Biochemist: The target is a GNAT family N-acetyltransferase: MSEIKPVSLLERRRFALEDDGMIIGAAHFRDFEGATGIERIFFHTTVDEEYGGQGLASTMVKFALENTIASGAKIVAVCPYVKNYVAKHREYDQHLVQPTKAHLDILPRD

The starting binder is a nanobody: QVQLVESGGGLVQVGGSLRLSCVVSGSSFSLNYIGWYRQAPGKRREMVADILGDGDTDYAGSVKGRFTISRDNAKKTSYLQMNNVKPEDTGVYYCRLDGVTIYWGQGTQVTVSS

Co-folded model of the target and the binder:
């Protein structure tokens, strides 16, 4: 194993953690076109449990949210991890949009 | 508990075809990401193909045009159709699901012979 780093995989609608070419975690999103711009819905977060205890999910989510803000989009926190993260990191408050039924309706389903 | 079971591996001649299957059980399948990875002896496990819950696909450059990933959500199954196989396609093929954590199958051996 070498250096673990967060990466943007925007065409695959996710931010990921990469370990030497292997994707070991991801924050999945869908973009919703709101009245004033793009609202990015983070609805699923995965990190390989073998990498647990290293703060990697936090690192990936921080990267994802900062990239989202830099792109001019708002954050819609649906998955439990991102909801908890933004509740603890109040610097994101001005970028948050509360989840609505319309947001939930565009998320993938089985 | 989540389980992924691959099948369809075996011996295949250069230029031949093989179809792998991965059946997922014990999970909400909603979302997501299902992928195929492979590991050749002495090499790292590498991505081969993946497919999102809405059907969007991606492929490693080395397999583009030769392999096709698909999914049947009703059967909770992913397929990897391998065409025009080459010796470098030899390895253990794993399916992967991004759920609460990353879930892996046990792997199925593909051996390409001349």
């Amino acid at each position: 194993m070498s250096e673990i780093k967060p990466v943007s995989l925007l065409e695959r609608r996710r931010f990921a953690l990469e370990d030497d070419g292997m994707i070991i975690g991801a924050a999945h999103f869908r973009d919703f076109e709101g009245a004033t711009g793009i609202e990015r819905i983070f609805f699923h977060t995965t990190v390989d449990e073998e990498y647990g205890g290293q703060g990697l999910a936090s690192t990936m989510v921080k990267f994802a949210l900062e990239n989202t803000i830099a792109s001019g989009a708002k954050i819609v926190a649906v998955c439990p991890y991102v909801k908890n993260y933004v509740a603890k990191h109040r610097e994101y408050d001005q970028h948050l949009v509360q989840p609505t039924k319309a947001h939930l309706d565009i998320l993938p389903r089985d | 508990q989540v389980q992924l079971v691959e099948s369809g591996g075996g011996l295949v001649q250069v230029g031949g075809s093989l179809r792998l299957s991965c059946v997922v059980s014990g999970s909400s399948f909603s979302l997501n990401y299902i992928g195929w990875y492979r590991q050749a002896p002495g090499k790292r496990r590498e991505m081969v193909a993946d497919i999102l819950g809405d059907g969007d696909t991606d492929y490693a450059g080395s397999v583009k045009g030769r392999f096709t990933i698909s999914r049947d959500n009703a059967k909770k199954t992913s397929y990897l159709q391998m065409n025009n196989v080459k010796p470098e396609d030899t390895g253990v093929y794993y399916c992967r699901l991004d759920g609460v954590t990353i879930y892996w199958g046990q792997g199925t051996q593909v051996t390409v012979s001349s």

Where do they meet?

Structural biologist: At a set of target strands and adjoining loops. Numbering each chain sequentially, without an antibody scheme, the target offers a basic patch (Arg12, Arg13, Arg14, Arg30), a stretch from Phe43 to Glu49, nonpolar Met22 and Ile24, and a tail ending at Asp110. All structures and outcomes here come from computation, not experiment.

Biochemist: The first trial changes the binder's threonine 57 to alanine. Is that harmful or helpful?

Structural biologist: Helpful, by prediction, and it is carried forward. Neither side chain at this CDR2 position makes a steady target contact. Binder Leu31 gains packing against target Pro108, but the contacts don't explain how.

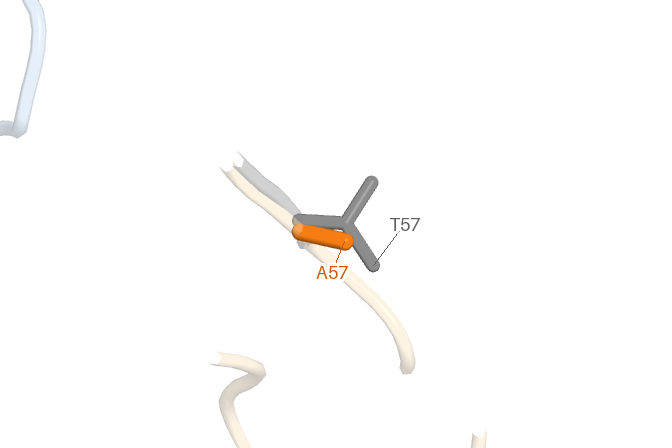
Threonine 57 to alanine, with the old side chain gray and the new orange; target residues, otherwise blue, are too distant to appear. Here and below, any dashes link polar atoms that lie close in one sampled model; the text counts only contacts that most of the models share.

Biochemist: After leucine 31 to valine, how well does the nanobody bind?

Structural biologist: About as well as before, in the model, so leucine stays. The shorter valine trades packing against target Pro108 for glancing contacts with Phe43, His44, Pro108 and Asp110, apparently at little cost.

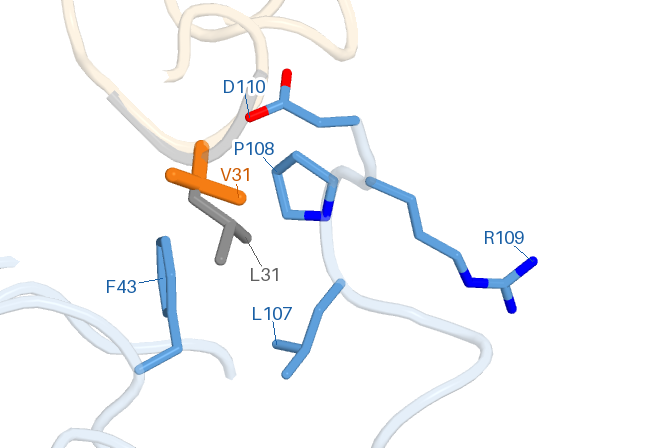
Leucine 31 to valine, beside target Phe43, Pro108 and Asp110.

Biochemist: With isoleucine 34 to valine and aspartate 58 to asparagine together, would binding remain the same?

Structural biologist: No, predicted binding increases, and both are kept. Position 34 has no steady target contact either way, and 58 still lies against target Arg12. Binder Ser28 gains a hydrogen bond to target Asp110, while binder Ser30 loses its packing with Arg109 and binder Asp50 its salt bridge to Arg12. Neither replacement can be credited alone.

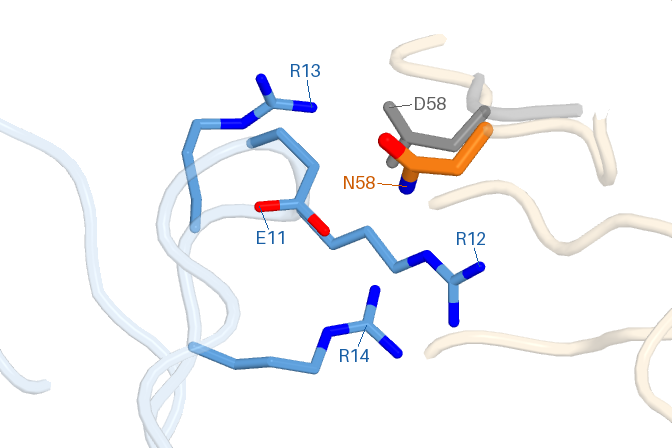
Aspartate 58 to asparagine, beside target Glu11 through Arg14.

Biochemist: Would aspartate 54 to glutamine make it hold on more firmly?

Structural biologist: No, far less firmly, by prediction. This CDR2 aspartate forms a salt bridge with target Arg30 and rests against Pro108. Neutral glutamine keeps neither contact, and the nanobody docks differently, suggesting that the charge helps position it.

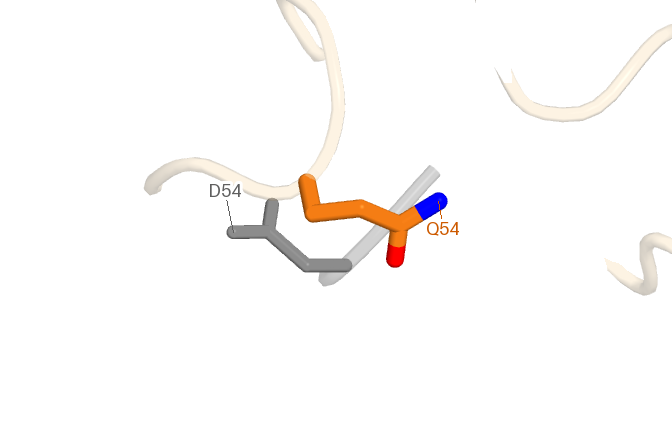
Aspartate 54 to glutamine, with the old binder overlaid on the new pose.

Biochemist: Is the threonine 101 to proline variant predicted to bind more strongly?

Structural biologist: No, much more weakly. This CDR3 threonine hydrogen-bonds to the target backbone at Val47 and Glu49, whereas proline, lacking both a hydroxyl and an amide hydrogen, only leans on Glu49. Binder Asp98, Gly99 and Val100 also lose backbone hydrogen bonds to target Thr46, His44 and Val47, respectively. New contacts from binder Ile102 and Trp104 apparently cannot compensate.

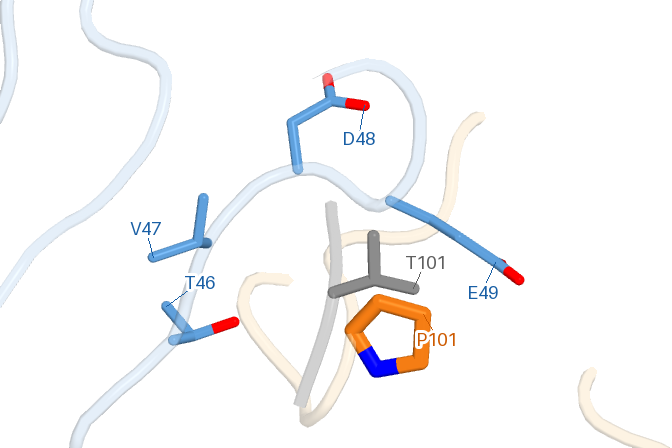
Threonine 101 to proline, beside target Thr46 through Glu49.

Biochemist: Does leucine 52 to valine gain or lose affinity against the best design so far?

Structural biologist: It loses a great deal of predicted affinity. Leucine sits against target Phe43 and Pro108. Valine has no lasting contact and the pose changes, so it may be too short to reach that nonpolar pair.

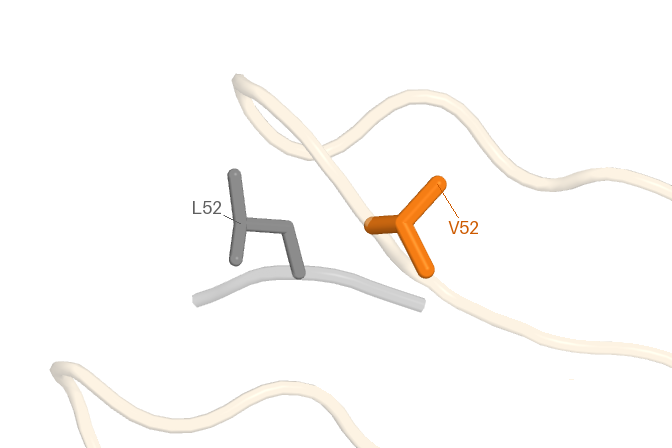
Leucine 52 to valine, with the old binder overlaid on the new pose.

Biochemist: Does aspartate 54 to tyrosine help or harm the complex?

Structural biologist: It is predicted to harm it greatly. In a different pose, the ring meets target His28, Phe43, His44, Pro108 and Asp110, but the Arg30 salt bridge is gone. Broad packing seems a poor substitute here.

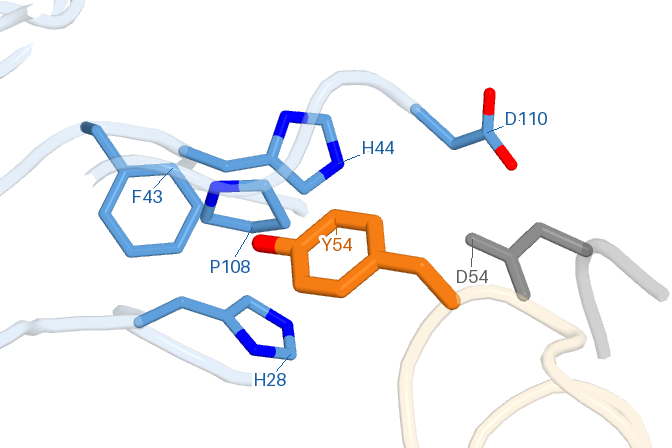
Aspartate 54 to tyrosine, overlaid in the new pose near target His28, Phe43 and His44.

Biochemist: How well does it bind after tyrosine 33 to leucine?

Structural biologist: About as well as before, by prediction, and tyrosine stays. Leucine keeps the contact with target His28 but gives up Arg14. Binder Ser28, Met47 and Leu52 also lose contacts with target Asp110, Arg12 and Phe43, respectively. The contacts don't explain why this costs so little.

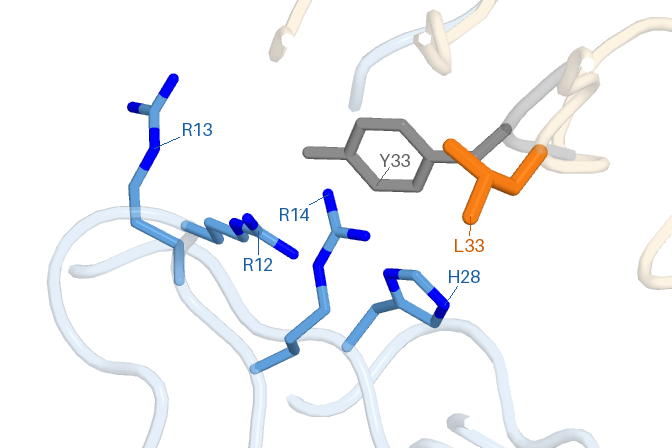
Tyrosine 33 to leucine, beside target Arg14 and His28.

Biochemist: If aspartate 54 to glutamate were the only difference, would binding stay the same?

Structural biologist: No, computed binding falls sharply. Glutamate forms salt bridges with target Arg14 and Arg30, but in another pose and without the Pro108 contact. Charge alone seems insufficient; aspartate's shorter reach probably matters too.

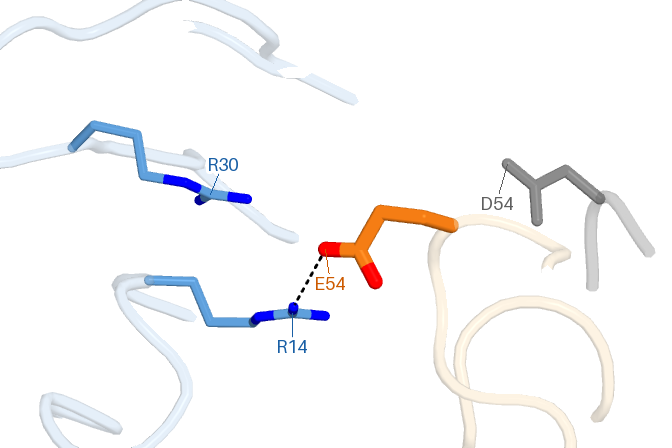
Aspartate 54 to glutamate, overlaid in the new pose near target Arg14 and Arg30.

Biochemist: Would glycine 53 to leucine give a firmer hold?

Structural biologist: No, a much weaker one is predicted. Glycine just brushes target Pro108, and leucine finds no steady partner. The binder shifts, losing the hydrogen bonds from its Ser30 to target Asp110 and the packing of its Tyr33 against His28. The loop may need glycine's small size or flexibility.

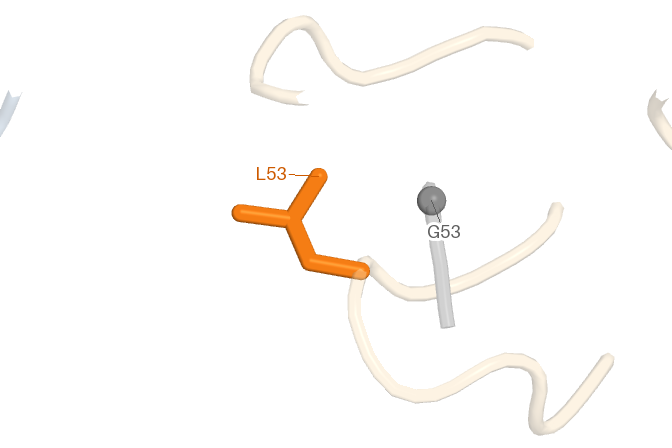
Glycine 53 to leucine, with the old binder overlaid on the new pose.

Biochemist: Is isoleucine 102 to tyrosine expected to strengthen binding?

Structural biologist: No, it is expected to weaken it greatly. Isoleucine nestles against target Ile24 and Asp48, while tyrosine only grazes Arg12 in a different pose. The ring may be too bulky for the original spot.

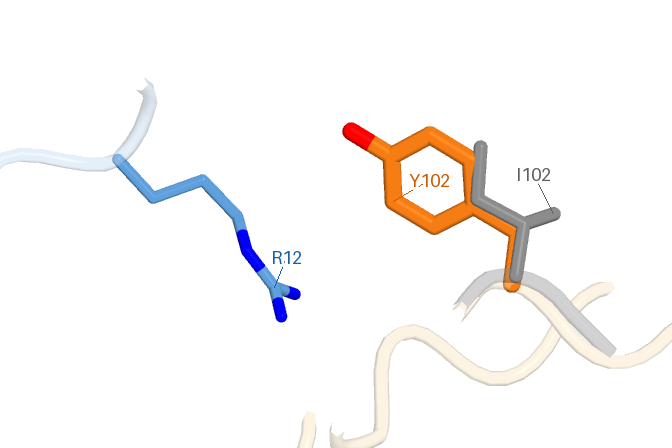
Isoleucine 102 to tyrosine, overlaid in the new pose near target Arg12.

Biochemist: Take valine 34 back to isoleucine, with aspartate 54 to glutamate. Is affinity gained or lost?

Structural biologist: Much is lost, in the model. Position 34 still has no steady target contact, and glutamate again pairs with target Arg14 and Arg30 in an altered pose. Since glutamate alone behaves similarly, it is the likely cause.

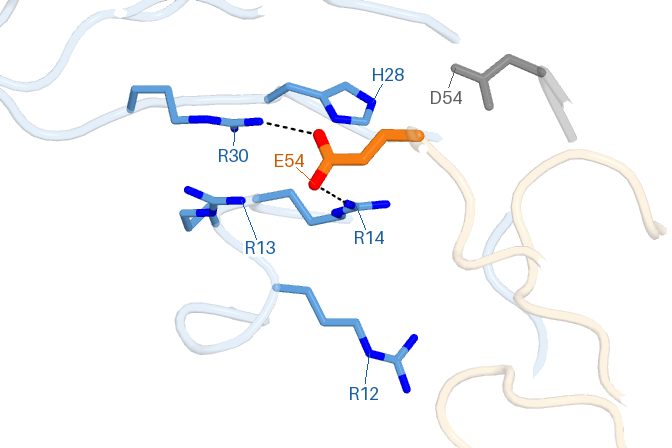
Aspartate 54 to glutamate, overlaid in the new pose near target Arg14, His28 and Arg30.

Biochemist: Is asparagine 58 to isoleucine harmful or helpful?

Structural biologist: Harmful, by prediction. Both side chains lie against target Arg12, but binder Ser28 loses its hydrogen bond to target Asp110. A polar residue may suit the arginine's surroundings better, though the local contacts don't settle it.

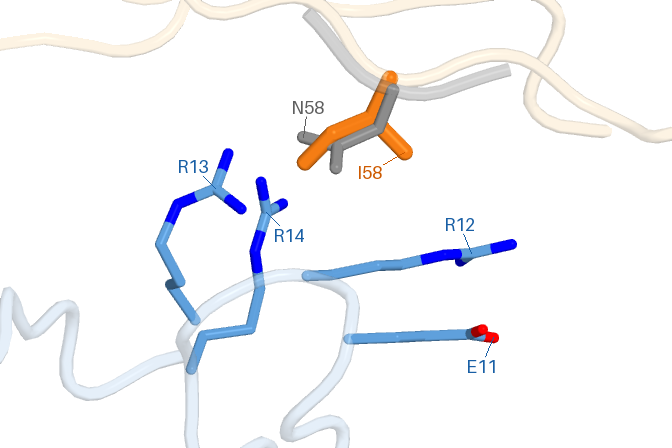
Asparagine 58 to isoleucine, beside target Glu11 through Arg14.

Biochemist: After threonine 101 to glutamine plus isoleucine 102 to leucine, how well does it bind?

Structural biologist: Far less well, the model suggests. Glutamine touches target Asp48 and hydrogen-bonds to Glu49, but lacks threonine's bonds to the target backbone. Leucine keeps target Ile24 and Asp48 and adds Thr46. Binder Val100 loses its backbone pairing with target Val47. Lost backbone bonds may be responsible, but the two replacements aren't separated.

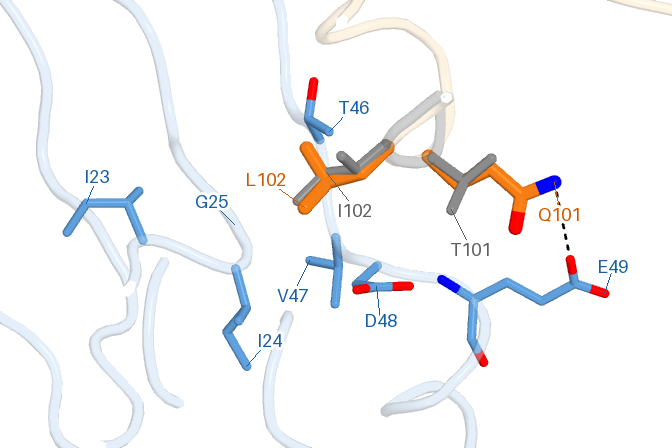
Threonine 101 to glutamine and isoleucine 102 to leucine, beside target Ile24 and Thr46 through Glu49.

Biochemist: With leucine 52 to isoleucine and aspartate 54 to phenylalanine, would binding be unchanged?

Structural biologist: No, predicted binding drops steeply. Isoleucine loses target Phe43 and Pro108, while phenylalanine meets the same residues as tyrosine does at 54, with no salt bridge. The binder shifts, and its Ser28 and Ser30 lose hydrogen bonds to the target's tail. Either replacement could contribute.

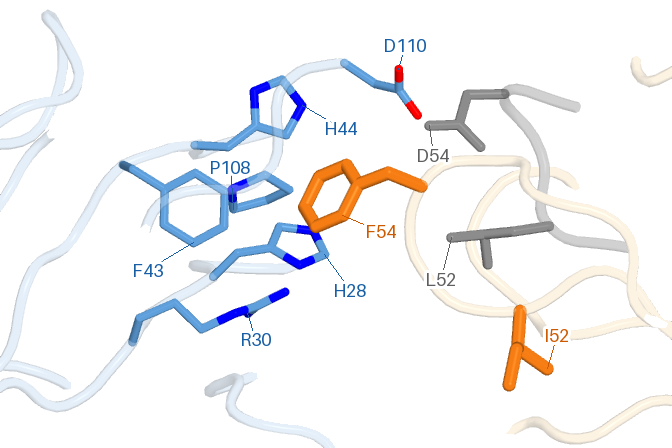
Leucine 52 to isoleucine and aspartate 54 to phenylalanine, overlaid in the new pose near target Arg30, Phe43 and Pro108.

Biochemist: Would threonine 101 to arginine grip the target more firmly?

Structural biologist: No, the modelled grip is far weaker. Although target Asp48 and Glu49 offer opposite charges, arginine ends up skimming Gly21 in a different pose. Threonine's hydrogen bonds to the target backbone disappear, as they do with proline and glutamine.

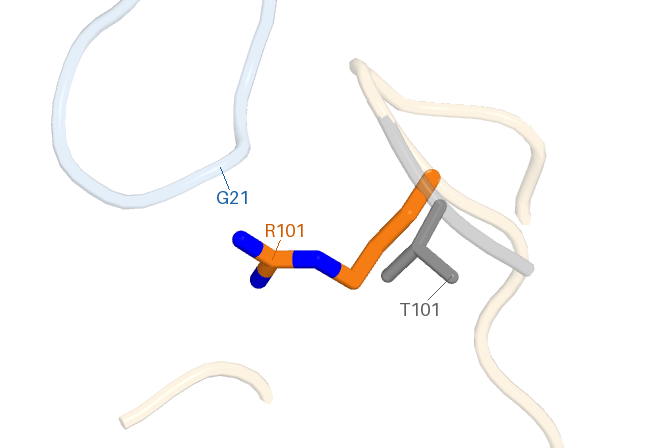
Threonine 101 to arginine, overlaid in the new pose near target Gly21.

Biochemist: Is the asparagine 32 to leucine variant predicted to bind more strongly?

Structural biologist: Yes, it is, and the replacement is kept. A hydrogen bond to target His44 gives way to packing against it, which may suit the histidine ring better. Binder Tyr33 gains a hydrogen bond to target Arg30, and binder Ser30 regains contact with Arg109. These gains apparently outweigh hydrogen bonds lost from binder Ser28 and Ser30 to target Asp110, and from binder Thr101 to Val47.

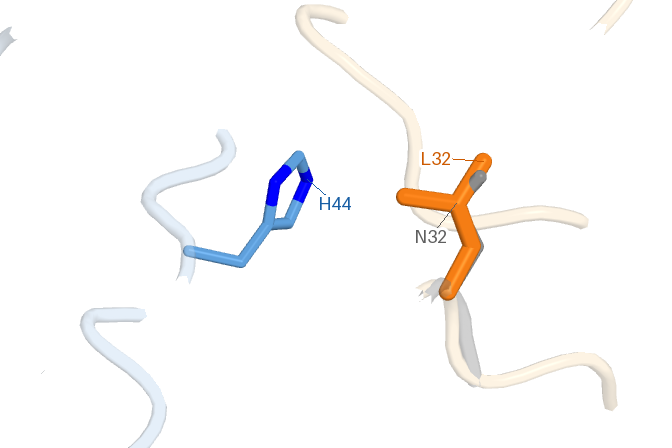
Asparagine 32 to leucine, beside target His44.

Biochemist: Which design is best overall?

Structural biologist: The one combining asparagine 32 to leucine, isoleucine 34 to valine, threonine 57 to alanine and aspartate 58 to asparagine. It is predicted to bind far better than the starting design, with a confidently modelled interface.

Its sequence is: QVQLVESGGGLVQVGGSLRLSCVVSGSSFSLLYVGWYRQAPGKRREMVADILGDGDANYAGSVKGRFTISRDNAKKTSYLQMNNVKPEDTGVYYCRLDGVTIYWGQGTQVTVSS

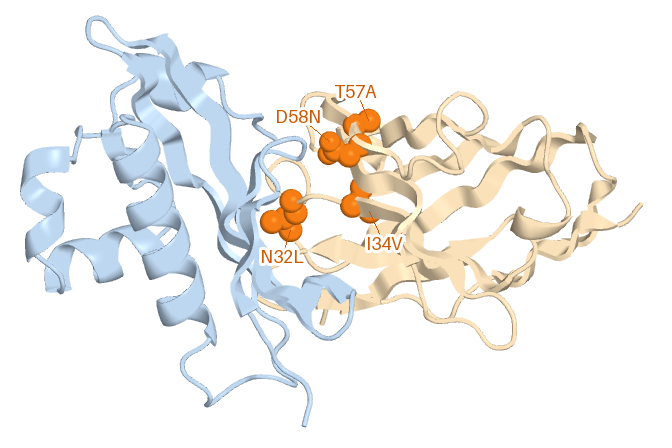
The whole final complex, with the target pale blue, the binder pale orange and the changed side chains as orange spheres.

Biochemist: So what does this target want from a binder?

Structural biologist: The predictions favor a CDR3 whose backbone at 98 to 100 hydrogen-bonds along target His44 to Val47, followed by a small hydrogen-bonding threonine at 101 and an aliphatic isoleucine at 102 against target Ile24. In CDR2, they favor leucine at 52 to reach target Phe43 and Pro108, glycine at 53, and a short, acidic aspartate at 54 for target Arg30. Binder Asp50 and Asp56 also pair with the basic patch, and the framework covers target Asp20 and Met22, though no trial changes those binder positions.

Around that core, the predictions favor leucine at 32 against target His44 and polar asparagine over isoleucine at 58. Alanine at 57 helps for unclear reasons, and 31 and 33 tolerate the smaller nonpolar residues tried. They argue against shortening 52, enlarging 53, lengthening or neutralizing 54, putting tyrosine at 102, or disturbing the backbone pairing around 101, even when the replacement brings new contacts.